# Shaping a nanobody against HopPmaJ(Pto)

The starting design is a nanobody modelled against the bacterial type III effector HopPmaJ(Pto).

Target: MHQEPFLQALRQAPEGQTFQATQAFIDTAFHYRPTRFSNGPLVNEAGKNEGSCKIFAMALLLGLSESECLQCFGDYYRIDVLDNPQAKDHANIRQFIKTGYAGLQFDEPALRLRNSPESR

Starting nanobody: EVQLVESGGGVVQPGGSLRLSCAASGFTSDILFMYWYRQAAGIERELIASITFFGAARYVDSVKGRFTISRDNSENTMYLQMNSLRAEDTGLYYCAASSERRLRPSAISYWGQGTLVTVSS

Structure prediction before any mutation:
């Protein structure tokens, strides 16, 4: 399992986590499939908001706290959302602050492990 | 094409312990989430615990501190250690699995046949 360095970095310095580093980790560790997902009342069609789709799916698998999940958005969360509470951008981040994991549902698996059992 | 088989159910007195197992076979690579559901007579199945391939465990409040879910990916087996059992824990315990997080039973990809747990004095 290759998640340990990612988790260690996130937990040791959460406010240093970047969106780009998170996306790179996800793309290295998983095969991504665009999928429709809901986030509270927000419905994201397959292929829309792919950064959110990837981060939310990864966070559920790794058991990140909701705070850790938000930090994986980097400056989209820490600057765009937190410094601008009345703005309407980054709707999925703003909604996740309200409903967390309880509001997330995926229609199909967004992430699958690389090196599937067919290689055995 | 995944098959789930539960074992370890039985009769126990209040305060006792049981350990349930769920062995998965078939094309198990798609099983990233595993669950224990419980069904008491006349009630719909309820989720009681879940665990991901990476060991992230979650519990409903009624079992927190008493039940521990774990999984051994090398053996494709999930466990539920149940301690401090109460009469209200009586029911059929189902193993379930999916490729994505599913909270509603109707969305679950794979079910076992269940193992009966009876807690009675």
């Amino acid at each position: 399992m290759h998640q340990e360095p990612f988790l260690q970095a996130l937990r040791q310095a959460p406010e240093g986590q970047t969106f780009q580093a998170t996306q790179a980790f996800i793309d290295t560790a998983f095969h991504y499939r665009p999928t429709r997902f809901s986030n509270g009342p927000l419905v994201n069609e397959a292929g829309k908001n792919e950064g959110s789709c990837k981060i939310f799916a990864m966070a559920l698998l790794l058991g990140l706290s909701e705070s850790e999940c938000l930090q994986c958005f980097g400056d989209y969360y820490r600057i765009d959302v937190l410094d601008n509470p009345q703005a309407k951008d980054h709707a999925n981040i703003r909604q996740f602050i309200k409903t967390g994991y309880a509001g997330l549902q995926f229609d199909e698996p967004a992430l699958r492990l690389r090196n599937s059992p067919e290689s055995r | 094409e995944v098959q789930l088989v539960e074992s370890g159910g039985g009769v126990v007195q209040p305060g006792g312990s049981l350990r349930l197992s769920c062995a998965a076979s078939g094309f198990t690579s798609d099983i990233l989430f595993m669950y224990w559901y419980r069904q008491a007579a006349g009630i719909e199945r309820e989720l009681i615990a879940s665990i991901t391939f990476f060991g992230a465990a979650r519990y409903v409040d009624s079992v927190k501190g008493r039940f521990t879910i774990s999984r051994d990916n090398s053996e494709n087996t999930m466990y539920l250690q149940m301690n401090s059992l109460r009469a209200e824990d009586t029911g059929l315990y189902y193993c379930a699995a999916s490729s994505e997080r599913r909270l509603r039973p109707s969305a679950i990809s794979y079910w076992g046949q269940g193992t009966l747990v009876t807690v009675s004095s």

Numbering is sequential along each chain, and residues belong to the nanobody unless marked as the target's. Every structure and effect described here is computed rather than measured.

Leu32 and Phe33 of CDR1 join Thr52 and Phe54 of CDR2 around the target's helical Leu61. CDR3 reaches target Leu60 and runs along the strand and loop from target Leu104 to Pro109.

## Gly55Gln and Arg101Phe

How would you rate these mutations for binding?

Prediction: Highly beneficial, most likely. In CDR3, Phe101 gives up arginine's hydrogen bonds to the backbone of target Tyr101 and Leu104 but stays against target Leu60, now joined by Phe33. Glu100 gains a hydrogen bond to target Ala110's backbone. An aromatic ring plausibly suits the nonpolar leucine, although Gln55 in CDR2 could contribute without lasting contact. This variant becomes the baseline.

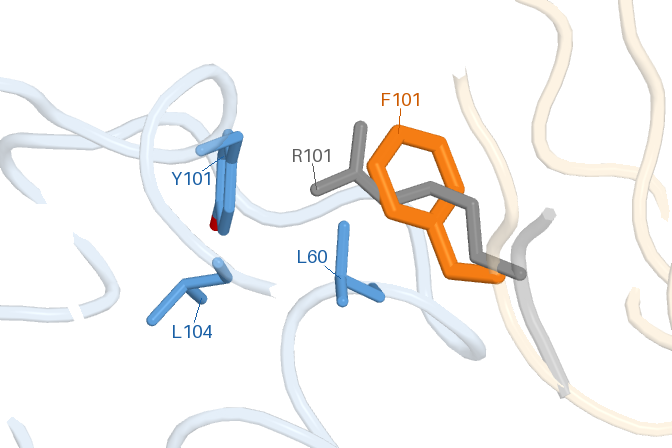
Arg101Phe beside target Leu60, Tyr101 and Leu104, with the old side chain gray, the new orange and target residues blue. In every panel, a dashed line is a polar contact in that particular model; the text counts only contacts that most of the models share.

## Ser29Tyr, Arg58Ser, Glu100Ile and Arg102Leu

Does this variant bind more tightly than the baseline?

Prediction: No; modelled binding is much weaker. Tyr29 reaches target Glu118 and Ile100 lies along target Asp107 to Pro109. However, hydrogen bonds to the target backbone disappear: Arg58 to Leu60, Glu100 to Ala110, and Arg102 to Phe106 and Asp107. These losses may outweigh the new packing.

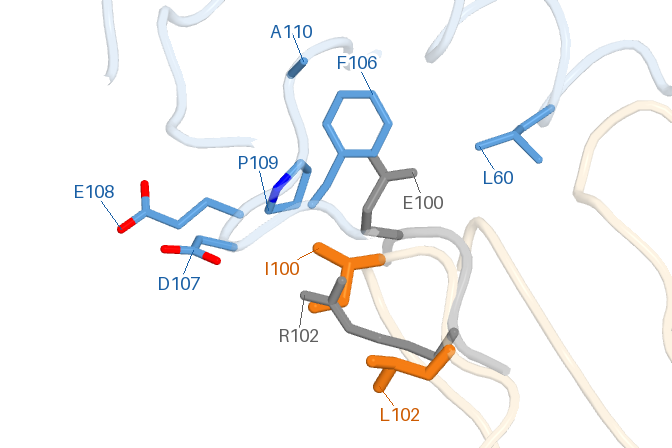
Glu100Ile and Arg102Leu with target Phe106 through Ala110.

## Thr52Ser and Glu100Val

If you tried this pair, what would you anticipate?

Prediction: Essentially no change, so the baseline stays. Serine retains a hydroxyl, along with threonine's packing and backbone hydrogen bond at target Leu61. Val100 loses the bond to target Ala110 but rests against target Phe106, Glu108 and Pro109, suggesting that this position needs no charge.

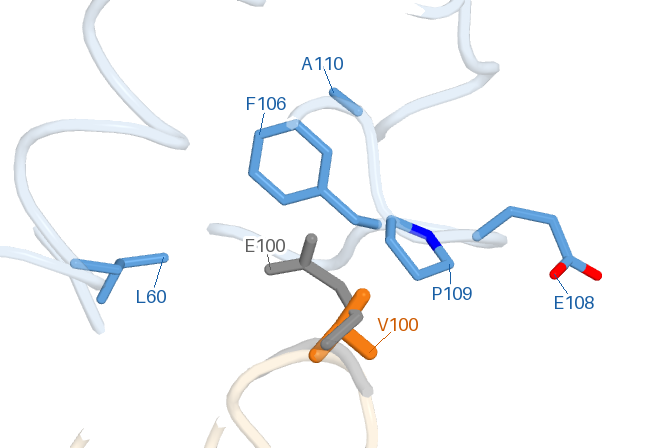
Glu100Val with target Phe106, Glu108, Pro109 and Ala110.

## Ser98Gly, Arg102Ala, Ser106Glu and Ala107Ser

Do these CDR3 mutations do anything to binding?

Prediction: Yes, they strengthen computed binding. Phe101 gains contact with target Leu104, and Ser107 grazes target Gln105. Backbone bonds to target Phe106, Asp107 and Ala110 are lost, so they appear dispensable. The loop may settle more favorably, but no single mutation can take credit. All four enter the baseline.

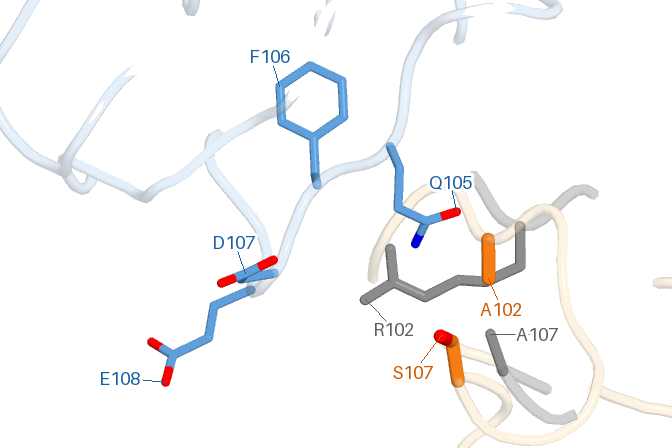
Arg102Ala and Ala107Ser with target Gln105 through Glu108.

## Ile31Asn and Ala102Gly

Does this pair raise, lower or preserve binding?

Prediction: It lowers expected binding sharply. Neither position holds a steady contact before or after, so contacts do not explain this. Glycine might loosen CDR3, or asparagine might unsettle CDR1.

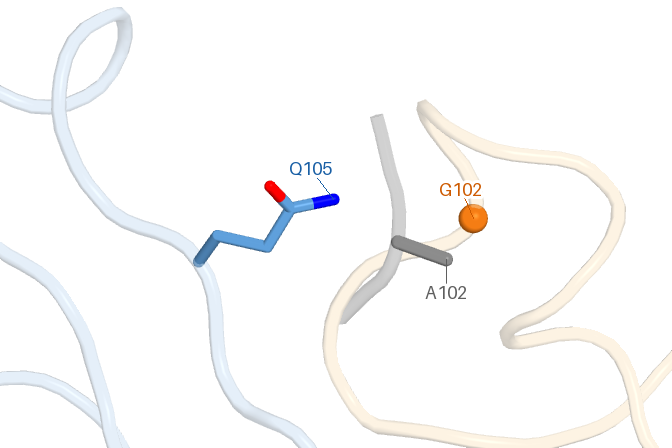
Ala102Gly near target Gln105.

## Glu100Ile and Phe101Leu

Do these mutations leave binding intact?

Prediction: No, they impair modelled binding. Ile100 adds contact with target Phe106 and Glu108, while Leu101 keeps target Leu60 but loses Leu104. Leucine may fill this site less well than a flat ring.

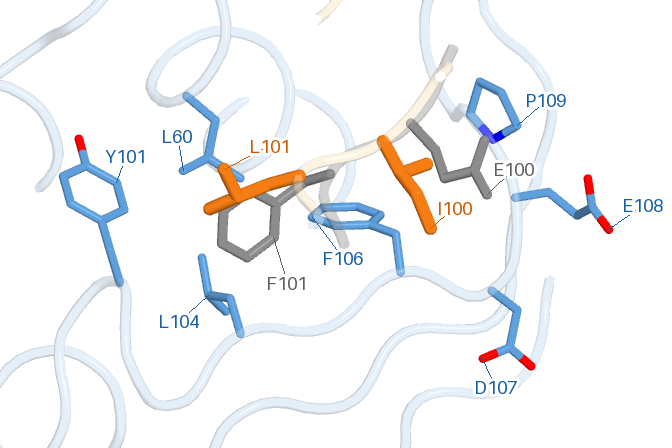
Glu100Ile and Phe101Leu with target Leu60, Leu104, Phe106, Glu108 and Pro109.

## Gln55Gly, Glu100Ile, Phe101Pro and Ser107Gly

How would you rate this combination?

Prediction: Harmful, most likely. Pro101 keeps target Leu60 and trades target Leu104 for Phe106. Ile100 adds target Glu108, Gly107 loses a glancing touch on target Gln105, and position 55 still has no steady partner. Losing the aromatic ring is again a plausible cause, and proline also restricts the backbone.

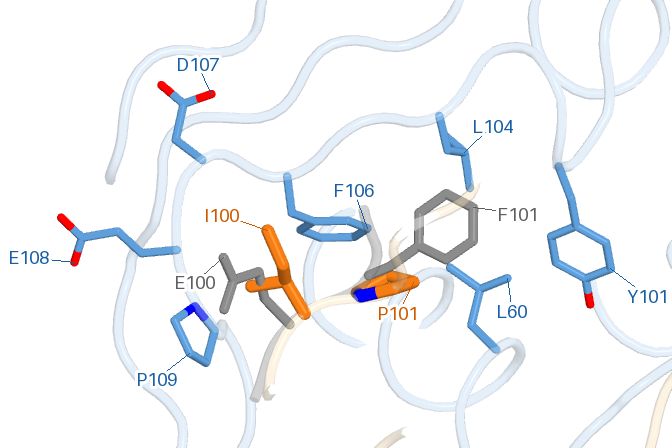
Glu100Ile and Phe101Pro with target Leu60, Leu104, Phe106 and Glu108.

## Phe33Ile and Ser99Val

Does this variant hold the target more tightly than the baseline?

Prediction: No; computed binding is far weaker, and the nanobody shifts position. Residue 33 lets go of target Leu61, while residue 99 leaves target Pro109 and only brushes target Arg112 and Leu113. Both replacements branch near the backbone, which may fit the original arrangement poorly.

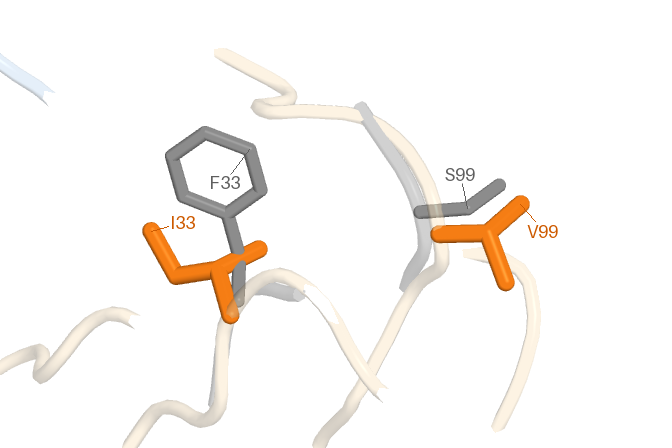
Ser99Val and Phe33Ile, with the old binder laid onto the new pose.

## Ser29Lys, Phe54Asp, Leu103Val and Ser107Ala

What would you anticipate from these mutations?

Prediction: A steep decline, with no reliable placement of the nanobody. In the baseline, Phe54 nestles among target Met1, Gln3, Phe30, Leu61, Leu62 and Leu113, and Leu103 meets target Ala102. Putting charged aspartate into Phe54's largely hydrophobic site is the likeliest cause, though it is not tested alone.

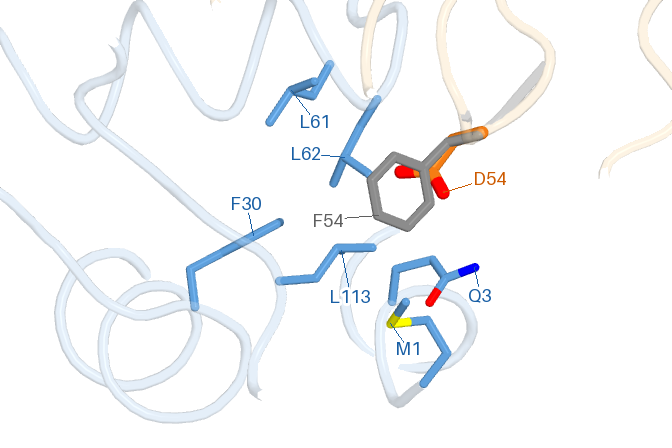
Phe54Asp laid onto the earlier pose, with target Met1, Gln3, Phe30, Leu61, Leu62 and Leu113.

## Phe53Ile and Glu100Ile

Does this pair affect binding at all?

Prediction: Yes, it strengthens modelled binding. Ile100 covers target Glu108 as well as Pro109, and removes a negative charge near that acidic loop. Asp30 now meets target Leu113, which Ile53 only skims and Leu32 leaves; Phe101 loses target Leu104. Ile100 also appears in earlier losing variants, so either their other mutations mask its benefit or Ile53 matters here. Both enter the baseline.

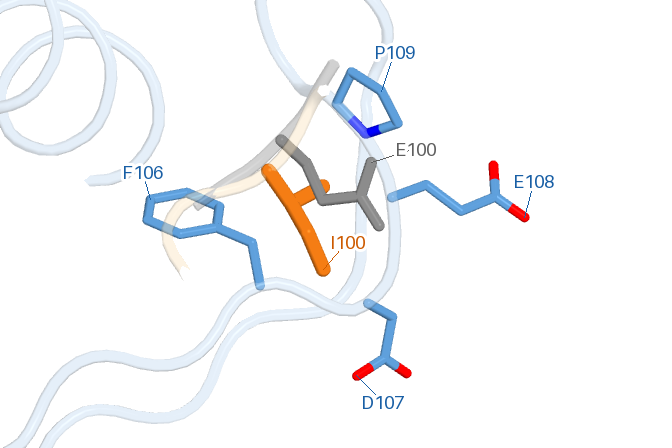
Glu100Ile with target Phe106 through Pro109.

## Arg58Phe and Phe101Trp

Do these mutations raise, lower or preserve binding?

Prediction: They lower expected binding greatly. Arg58 in CDR2 lies against target Leu60 and hydrogen-bonds to its backbone; phenylalanine does neither. Trp101 keeps target Leu60 but loses target Tyr101. The missing hydrogen-bond donor, the bulkier ring or both may be responsible.

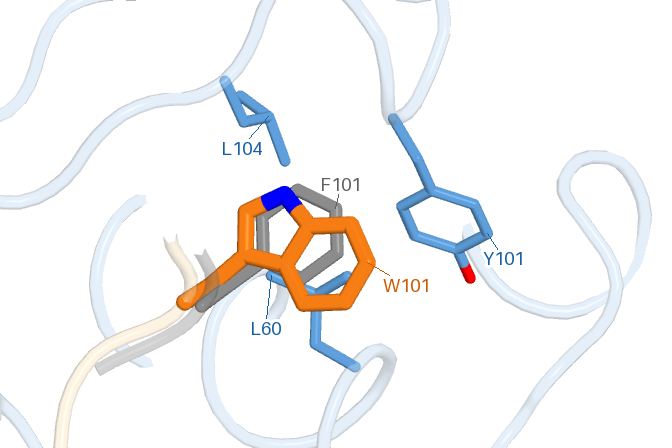
Phe101Trp with target Leu60, Tyr101 and Leu104.

## Thr52Ser, Phe101Leu, Leu103Arg and Glu106Ser

Does this set leave binding intact?

Prediction: No, it badly impairs computed binding. Leu101 loses target Tyr101 and scarcely reaches target Leu60, while Arg103 leaves target Ala102. Ser52 retains its contacts and position 106 has no steady ones, which points toward lost hydrophobic packing in CDR3.

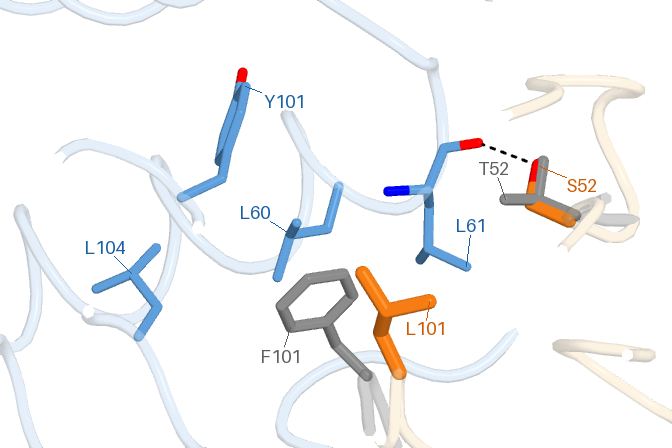
Phe101Leu and Thr52Ser with target Leu60, Leu61, Tyr101 and Leu104.

## Thr28His and Ala56Met

How would you rate this pair?

Prediction: Very harmful, most likely. His28 loses a faint contact with target Pro117. In CDR2, Met56 presses against target Leu62 and Gly63, which alanine only grazes, and Arg58 loses its bond to target Leu60. The longer side chain may crowd the end of the helix.

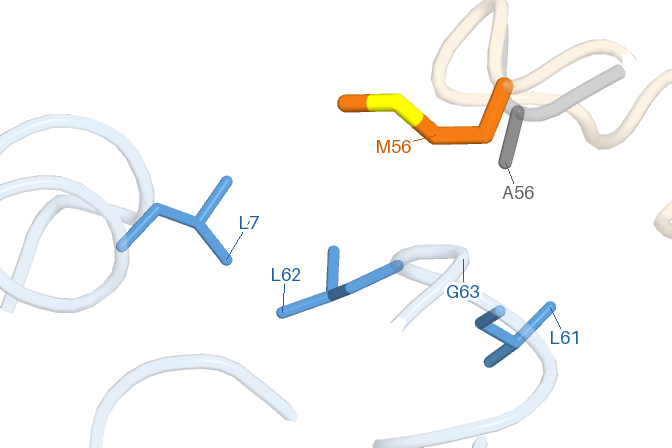
Ala56Met with target Leu7, Leu61, Leu62 and Gly63.

## Ala56Leu and Ile100Trp

Does this variant bind more tightly than the baseline?

Prediction: No; expected binding is far weaker. No dependable pose emerges, so the new contacts are unknown. Leucine may be too large beside target Leu61 to Gly63, or tryptophan beside target Glu108 and Pro109.

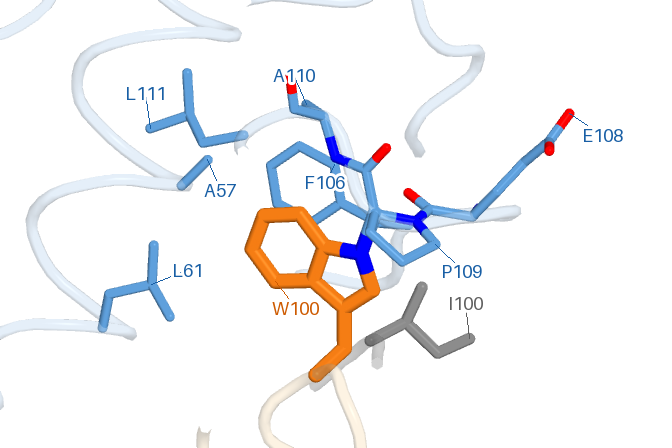
Ile100Trp with target Phe106, Glu108, Pro109 and Ala110.

## Phe33Tyr and Ala56Gly

If you tried these mutations, what would you expect?

Prediction: A decline. Tyr33 keeps target Leu61 but loses Leu60, and Ser99 leaves target Pro109. Gly56 no longer brushes target Leu61, though Arg58 gains backbone bonds to target Ala59 and Leu64. The added hydroxyl may suit the leucines poorly, or glycine may loosen CDR2.

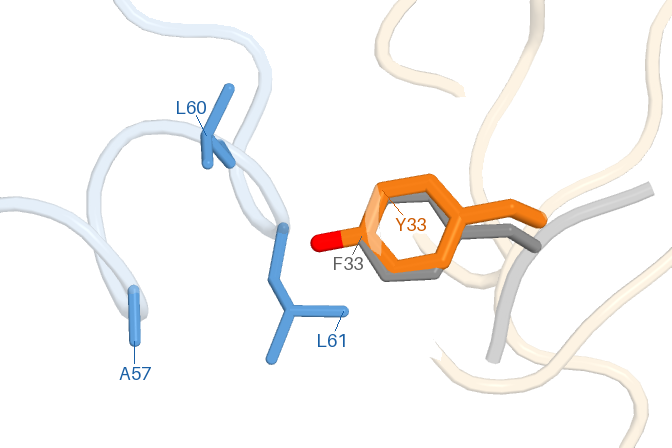
Phe33Tyr with target Ala57, Leu60 and Leu61.

## What this target wants

The best design, predicted to bind far better than the start and with a confidently modelled interface, carries Phe53Ile, Gly55Gln, Ser98Gly, Glu100Ile, Arg101Phe, Arg102Ala, Ser106Glu and Ala107Ser.

Final nanobody: EVQLVESGGGVVQPGGSLRLSCAASGFTSDILFMYWYRQAAGIERELIASITIFQAARYVDSVKGRFTISRDNSENTMYLQMNSLRAEDTGLYYCAAGSIFALRPESISYWGQGTLVTVSS

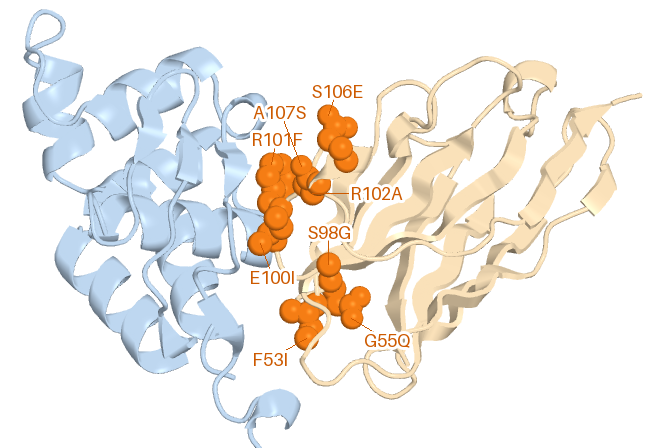
The final complex, with the target pale blue, the binder pale orange and side chains that differ from the start as orange spheres.

The predictions favor hydrophobic cover for target Leu60 and Leu61, supplied by Leu32 and phenylalanines at 33, 54 and 101. They also favor hydrogen bonds to that helix's backbone from Arg58 and from threonine or serine at 52. In CDR3, small Ser99 and medium-sized Ile100 meet target Pro109, while nonpolar Leu103 meets target Ala102.

Because the mutations come in groups, individual preferences remain inferences. The predictions argue against charge at 54 or 103, replacing Arg58 or the phenylalanines at 33 and 101, and moving away from alanine at 56, especially toward something bulkier.